# Editing a nanobody against a ladderlectin-like protein

The target is a ladderlectin-like protein from Perciformes, or possibly one domain of it: MSGHASGPLSSRNAPSGDDRHIEEREKTQSYCLSEEGNLASVHSNEENNFLQRLTKEDTYRFPLTWIGGTDCIQSGFWRWSDGTMFNYRNWSKRYNMQDQGRKMRCLQMNYGYRKKWNASSCNDTLPFVCAKEM

The starting nanobody, numbered sequentially rather than by an antibody scheme: QVKLQESGGGLVQPGESLTLSCAVSVRLFSIIFVGWYRQAPGKQREMVASIDDDGDADYLDSVKGRFTVSRDNTKNTVKLQMNSLKPEDTAIYYCNALQVLPNRQEYYWGQGTQVTVSS

In silico complex, binder last:
Amino acid sequence: MSGHASGPLSSRNAPSGDDRHIEEREKTQSYCLSEEGNLASVHSNEENNFLQRLTKEDTYRFPLTWIGGTDCIQSGFWRWSDGTMFNYRNWSKRYNMQDQGRKMRCLQMNYGYRKKWNASSCNDTLPFVCAKEM
Amino acid sequence: QVKLQESGGGLVQPGESLTLSCAVSVRLFSIIFVGWYRQAPGKQREMVASIDDDGDADYLDSVKGRFTVSRDNTKNTVKLQMNSLKPEDTAIYYCNALQVLPNRQEYYWGQGTQVTVSS
Repeated sequence: MSGHASGPLSSRNAPSGDDRHIEEREKTQSYCLSEEGNLASVHSNEENNFLQRLTKEDTYRFPLTWIGGTDCIQSGFWRWSDGTMFNYRNWSKRYNMQDQGRKMRCLQMNYGYRKKWNASSCNDTLPFVCAKEM
Repeated sequence: QVKLQESGGGLVQPGESLTLSCAVSVRLFSIIFVGWYRQAPGKQREMVASIDDDGDADYLDSVKGRFTVSRDNTKNTVKLQMNSLKPEDTAIYYCNALQVLPNRQEYYWGQGTQVTVSS
């Protein structure tokens, strides 16, 4: 079994207080690398459901959360920061309404009532999930 | 920060109709989901209808075909049209809204409005 999102890395929130404004999505990837991992990738419904449970704060609260998807290299072409194949998608209807030529987008999970994926500015600060192989 | 106020409840006879309204204190463009819930005495709160920002609606099986949810972005309201009301529809009805902002998302609840269908 590959060590994708099913790996036993802990989820991590952005640091508290004012330093949340310095934690762009790339800062979160750098943090995960310093812990010998990457921002999480997702390759199945099972992995997606696992990350939803991991990041859940209470019955109704699923925080918007960075995982490793980005299209910063080529707009509209999504890649995982851990280099694994982008072979599973869980995009919200909101994502389908976005301008796909828009630059510097990063993948947030837990979006909306259905807790799907959306694209947002990589400059936004969010909690994040790291993953690594055991 | 977001406040929700339900209105339109009341006492009706079986088979009659009511329209509930949920007034939202912010522009609806940041409200991506609204759910209507109800709670009868001694029972758990249950979702009866929902609508997202695309206008897609979903319904509890027991109210399908009788209830219709809609958004009015110009009035910052979400409405629940309730037709063919039955005594088992008697409950306090609450609206619940999900606001999404760039860095966070939050649910908000209204105070509720009583619907009573005489038996």

Every structure and outcome here is a computed prediction, and none has been measured.

## Mutant 1: p.Asn103Asp

Were the binder to take on p.Asn103Asp, its predicted binding would stay about the same. Asn103, in the binder's CDR3 loop, makes a hydrogen bond to the backbone of target Thr125. Aspartate is similar in size but lacks the amide donor, and it only grazes target Thr125 and Leu126. The lost bond seems to be worth little. The starting design remains the baseline.

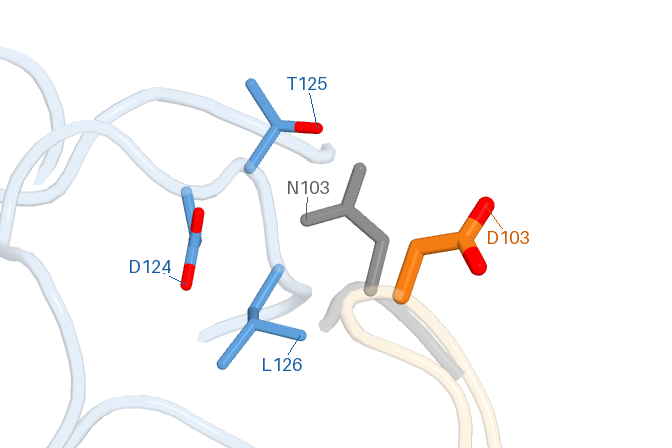
The p.Asn103Asp edit, with the old side chain in gray, the new one in orange, and target Asp124, Thr125 and Leu126 in blue. The close-ups each come from a single predicted structure, whose polar contacts are dashed; some don't hold up in repeat predictions, and the text doesn't count them.

## Mutant 2: p.Tyr107Phe

The prediction for p.Tyr107Phe is roughly affinity-neutral. Tyr107 in CDR3 rests against target Tyr60. Phenylalanine keeps that contact and also reaches target Tyr113, which suggests that the ring can do this job without its hydroxyl. The edit is not kept.

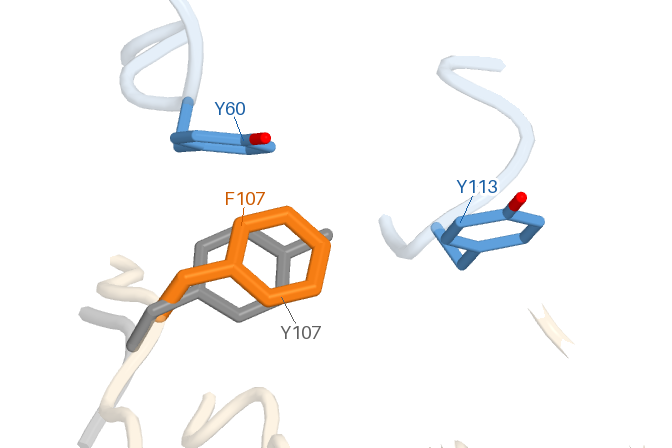
The p.Tyr107Phe edit beside target Tyr60 and Tyr113.

## Mutant 3: p.Gln105Leu

Computationally, the binder carrying p.Gln105Leu binds far less favorably than the baseline. Gln105 in CDR3 lies against target Leu64 and hydrogen-bonds to the backbone of target Phe62, Asn110 and Gly112. With leucine there, the binder cannot be placed reliably on the target. The glutamine amide probably anchors the loop through bonds that a hydrocarbon side chain cannot make. Gln105 stays.

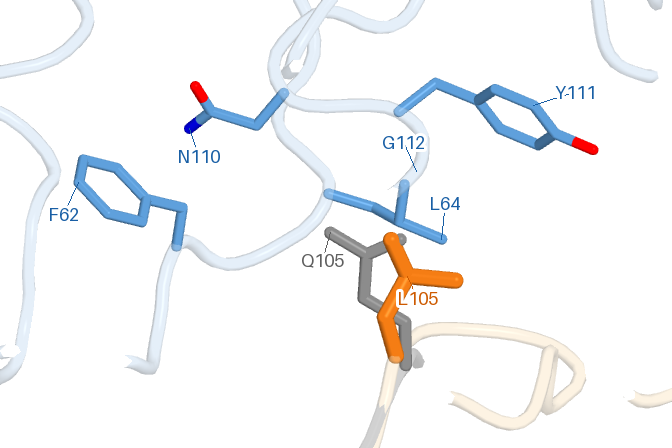
The p.Gln105Leu mutant laid onto the baseline's pose, with target Phe62, Leu64, Asn110 and Gly112.

## Mutant 4: p.Leu98Ser

The verdict on p.Leu98Ser is sharply reduced predicted binding. Leu98 in CDR3 sits against target Gly112, whereas the serine mutant has no dependable modelled position. Glycine has no side chain, so a nonpolar partner can settle close to its backbone. Small, polar serine probably leaves that space unfilled. The baseline keeps Leu98.

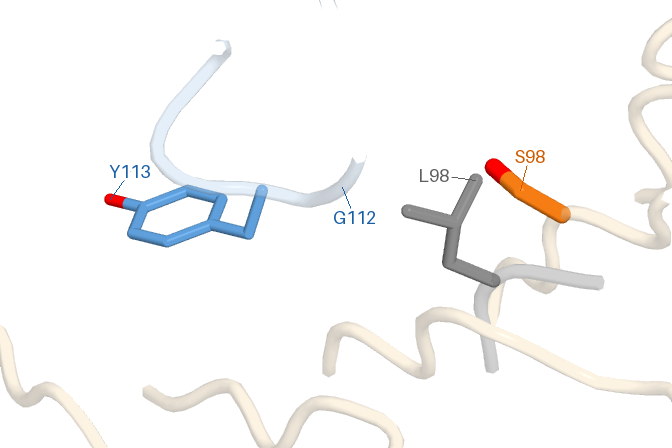
The p.Leu98Ser edit beside target Gly112 and Tyr113.

## Mutant 5: p.Phe33Trp, p.Pro102Arg and p.Asn103Thr

Combining p.Phe33Trp, p.Pro102Arg and p.Asn103Thr yields a binder predicted to grip the target more firmly than the baseline. In CDR1, Trp33 meets target Tyr113 as phenylalanine does, but with a larger ring system.

In CDR3, Pro102 only skims the target, while Arg102 lies along target Asp124 and forms a salt bridge with it. Thr103 trades the hydrogen bond to target Thr125 for close contact with target Asp124 and Leu126. The binder's unedited Tyr107 also comes to rest on target Tyr113.

The new charge pair is an appealing explanation, but the edits arrive together and none can take the credit alone. All three enter the new baseline.

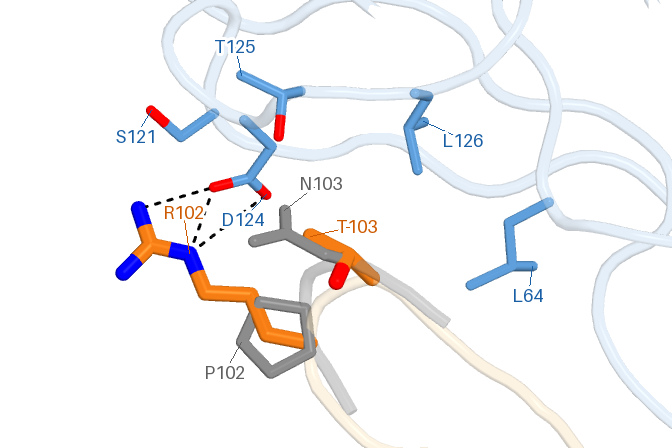
The p.Asn103Thr and p.Pro102Arg edits with target Leu64, Ser121, Asp124, Thr125 and Leu126.

## Mutant 6: p.Tyr107Trp

Were the binder to take on p.Tyr107Trp, the expected result would be weaker binding. Tyr107 now leans on target Tyr113. Tryptophan keeps that contact, adds target Tyr60 and Arg61, and hydrogen-bonds to the Tyr60 backbone. The binder's Trp109 reaches Tyr60 too. These added contacts do not explain the loss, though the bulkier ring may be awkward to accommodate. The edit is dropped.

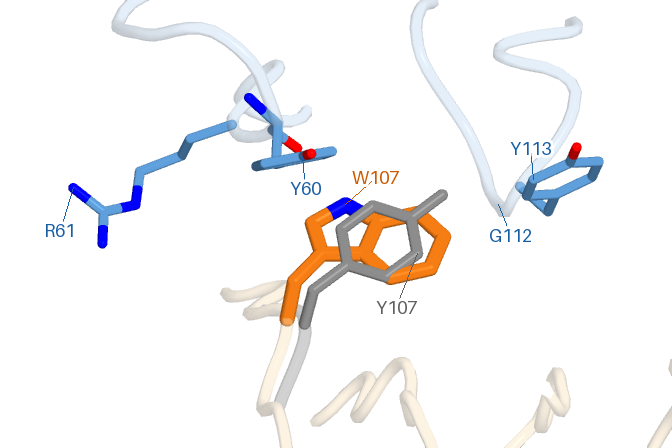
The p.Tyr107Trp edit among target Tyr60, Arg61, Gly112 and Tyr113.

## Mutant 7: p.Asp58Ile

The p.Asp58Ile edit is modelled as about affinity-neutral. In the baseline, Asp58 in CDR2 forms a salt bridge with target Arg114. Uncharged isoleucine merely brushes that arginine. The bridge may contribute little overall, as often happens when water competes for both charges. The baseline is unchanged.

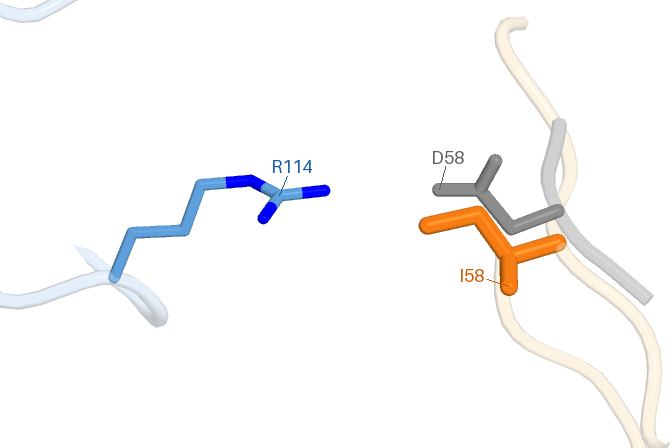
The p.Asp58Ile edit next to target Arg114.

## Mutant 8: p.Asp58Thr

Computationally, the binder carrying p.Asp58Thr binds comparably to the baseline. Threonine also gives up the salt bridge and makes only faint contact with target Arg114. Since a polar and a nonpolar replacement fare alike, position 58 appears not to need its charge. Neither improves on Asp58, which stays.

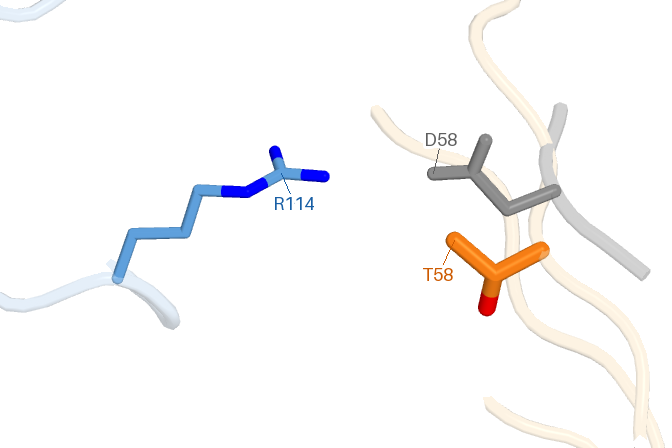
The p.Asp58Thr edit next to target Arg114.

## Mutant 9: p.Asp54Leu, p.Thr103Val and p.Tyr107Asn

The verdict on p.Asp54Leu, p.Thr103Val and p.Tyr107Asn is essentially unchanged predicted binding. In CDR2, Leu54 keeps the aspartate's contact with target Met97 and adds target Lys93. Val103, shaped much like threonine, holds the same place against target Asp124 and Leu126.

Asn107 loses the ring's contact with target Tyr113 and hardly reaches target Tyr60, which the binder's Trp109 now meets. The binder's Arg104 also ends up near target Arg61, bringing like charges together. Gains and losses may cancel, or each may be small. None of these edits is carried forward.

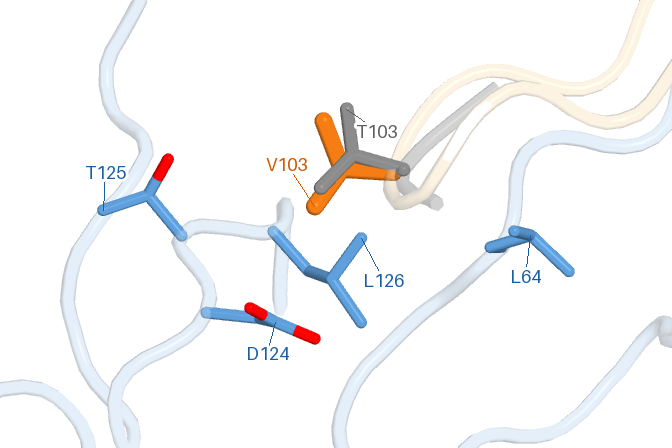
The p.Thr103Val edit with target Leu64, Asp124, Thr125 and Leu126.

## Mutant 10: p.Leu98Met, p.Thr103Ile and p.Tyr107Leu

Together, p.Leu98Met, p.Thr103Ile and p.Tyr107Leu yield a binder predicted to grip far less firmly than the baseline. Met98 touches target Gly112 and Tyr113, just as Leu98 does. Ile103 keeps target Leu126 but loses Asp124, and Leu107 contacts target Tyr60 instead of Tyr113.

These modest shifts do not clearly account for so large a drop. Flexible methionine may fill leucine's place less well, but the other edits could equally be responsible. The baseline stands.

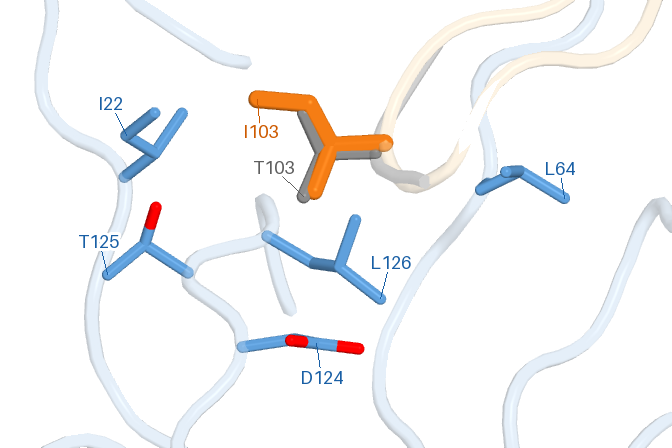
The p.Thr103Ile edit with target Ile22, Leu64, Asp124, Thr125 and Leu126.

## Mutant 11: p.Thr103Gly, p.Glu106Leu and p.Tyr107Ile

Were the binder to take on p.Thr103Gly, p.Glu106Leu and p.Tyr107Ile, the predicted result would be a large loss of binding. In the baseline, Thr103 meets target Asp124 and Leu126, Glu106 forms a salt bridge with target Arg61, and Tyr107 rests on target Tyr113.

The mutant's placement is too uncertain for new contacts to be read. Removing a charge and a ring while adding a flexible glycine may unsettle CDR3 as a whole. The edits are discarded.

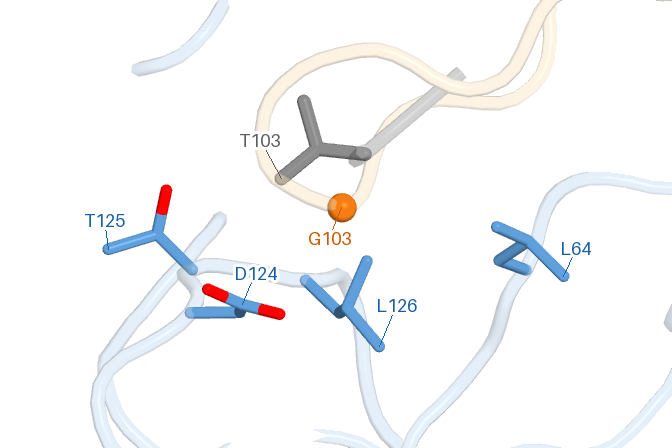
The p.Thr103Gly edit with target Leu64, Asp124, Thr125 and Leu126.

## Mutant 12: p.Ile32Glu

The prediction for p.Ile32Glu is affinity-enhancing. Ile32 in CDR1 lies against target Tyr111. Glutamate preserves that contact, extends to target Gly112 and hydrogen-bonds to the backbone of target Tyr113.

A likely reading is that its methylene groups supply the packing while its carboxylate accepts a bond from a backbone amide, which isoleucine's side chain cannot do. Because this edit comes alone, the gain can be assigned to it. Glu32 joins the baseline.

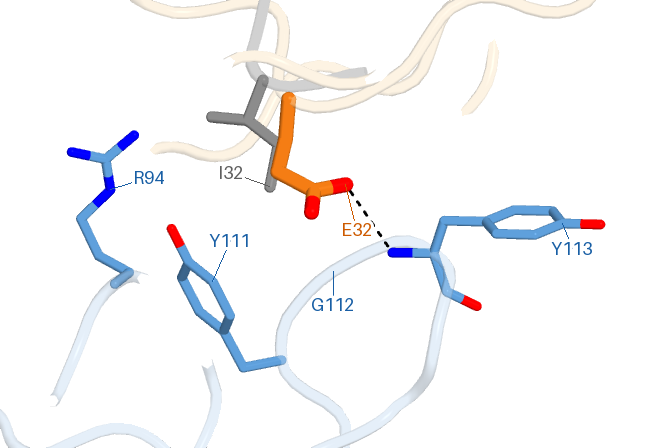
The p.Ile32Glu edit among target Arg94, Tyr111, Gly112 and Tyr113.

## Mutant 13: p.Asp53Asn, p.Leu98Gly and p.Thr103Met

Computationally, the binder carrying p.Asp53Asn, p.Leu98Gly and p.Thr103Met binds much less favorably than the baseline. Asp53 in CDR2 has a salt bridge with target Arg94, and Leu98 covers target Gly112 and Tyr113. Neither replacement stays in contact with the target. Met103 keeps target Asp124 but exchanges Leu126 for Thr125.

The changes spread to other binder residues. Glu32 loses target Gly112 and its hydrogen bond to target Tyr113, and Tyr107 also leaves Tyr113. Meanwhile, the binder's Trp33, Tyr37 and Ser50 pick up target Gly112, Tyr60 and Tyr113, respectively. Given the earlier serine result, removing Leu98 is a plausible cause, though it is not isolated here. Nothing is carried forward.

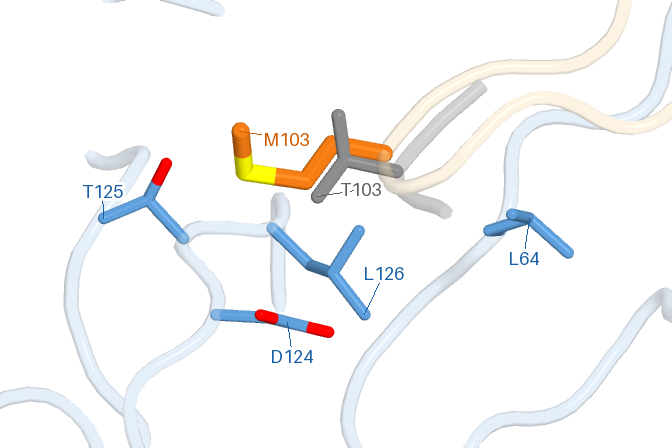
The p.Thr103Met edit with target Leu64, Asp124, Thr125 and Leu126.

## Mutant 14: p.Glu32Leu, p.Trp33Phe and p.Thr103Asn

The verdict on p.Glu32Leu, p.Trp33Phe and p.Thr103Asn is reduced predicted binding. Leu32 leans on target Arg94, giving up glutamate's packing and backbone bond along target Tyr111 to Tyr113. Phe33 spreads across that stretch, where Trp33 meets only Tyr113. Asn103 replaces threonine's close fit on target Asp124 and Leu126 with glancing contacts to Leu64, Thr125 and Leu126.

Target Tyr113 also loses the binder's Tyr107 and gains its Tyr37, Met47 and Ser50. Losing Glu32 may contribute to the drop, but two edits from mutant 5 are undone at the same time. The baseline is retained.

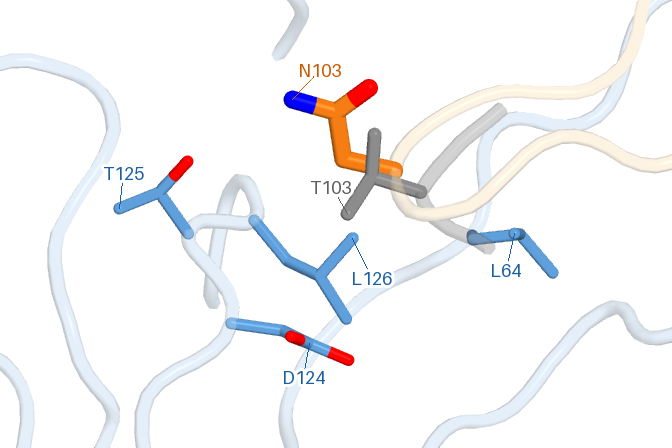
The p.Thr103Asn edit with target Leu64, Asp124, Thr125 and Leu126.

## Mutant 15: p.Glu32Trp, p.Trp33Tyr and p.Glu106Asp

Combining p.Glu32Trp, p.Trp33Tyr and p.Glu106Asp yields a binder expected to grip about as firmly as the baseline. Trp32 makes no lasting contact in place of glutamate's hold on target Tyr111 to Tyr113, while Tyr33 keeps a ring against Tyr113. The shorter Asp106 loses the salt bridge to target Arg61. The binder's Asp58 also parts from target Arg114, and its Tyr107 from target Tyr113.

In return, target Tyr113 gains a backbone hydrogen bond with the binder's Gly35 and contacts with its Met47 and Ser50. This rearrangement may offset the losses. With no net gain, the edits are not kept.

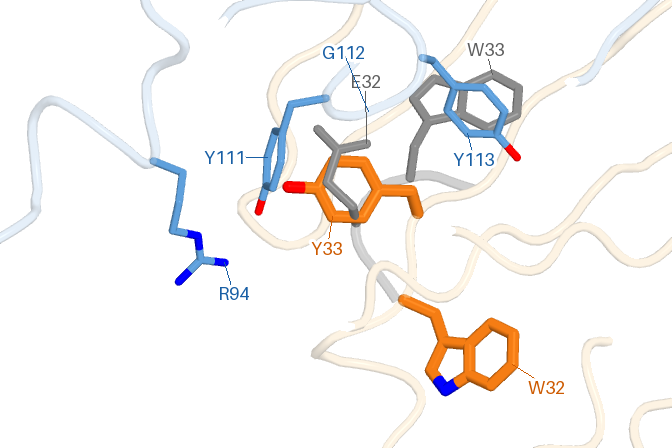
The p.Trp33Tyr and p.Glu32Trp edits among target Arg94, Tyr111, Gly112 and Tyr113.

## Mutant 16: p.Tyr107Phe

Were the current baseline to take on p.Tyr107Phe, there would be little change in predicted binding. Phe107 keeps tyrosine's contact with target Tyr113 and adds target Tyr60. As in mutant 2, the hydroxyl seems dispensable, but removing it earns nothing. Tyr107 stays.

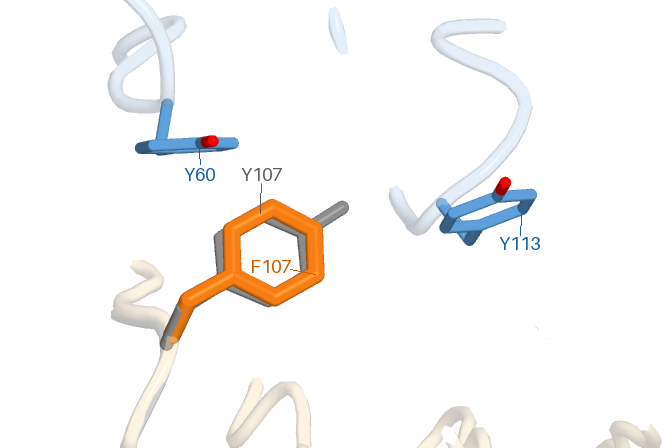
The p.Tyr107Phe edit beside target Tyr60 and Tyr113.

## The final design and what the target favors

The best design is mutant 12, which carries p.Ile32Glu, p.Phe33Trp, p.Pro102Arg and p.Asn103Thr. It is predicted to bind far better than the starting nanobody, and its interface is modelled with confidence.

Its sequence is: QVKLQESGGGLVQPGESLTLSCAVSVRLFSIEWVGWYRQAPGKQREMVASIDDDGDADYLDSVKGRFTVSRDNTKNTVKLQMNSLKPEDTAIYYCNALQVLRTRQEYYWGQGTQVTVSS

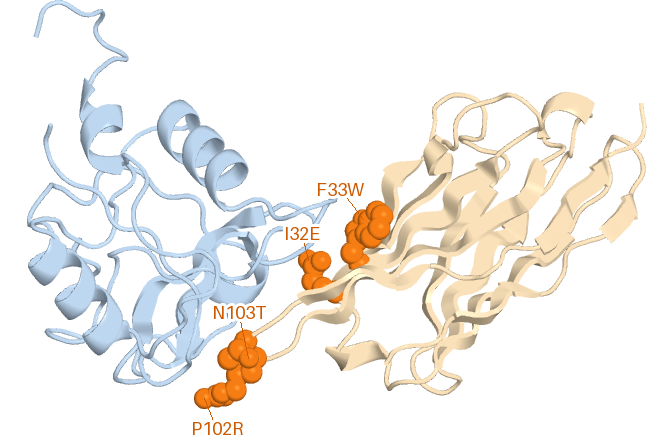
The final complex, with the target in pale blue, the binder in pale orange and the side chains that differ from the start as orange spheres.

The predictions favor a binder built around target Asn110 to Tyr113. The clearest requirements are the binder's Gln105, whose amide bonds to the target backbone, and Leu98, which provides nonpolar cover for target Gly112 and Tyr113. Glutamate at binder position 32 improves on isoleucine, apparently by adding a backbone bond to its packing. Position 33 meets target Tyr113 with every aromatic ring tried, and the unedited Val100 rests on target Tyr111.

Around target Asp124 and Leu126, the favored design places a positive Arg102 and a compact Thr103, although their benefit is seen only together with Trp33. Acidic binder residues 53, 56, 58 and 106 pair with target Arg94, Lys93, Arg114 and Arg61, respectively. Only position 58 is tested alone, and its charge appears optional.

The predictions argue against shrinking Leu98, swapping the amide of Gln105 for a hydrocarbon, or enlarging position 107 to tryptophan, where tyrosine and phenylalanine serve about equally well. They favor side chains that fit closely and satisfy the target's backbone, and they do not reliably reward extra contacts alone.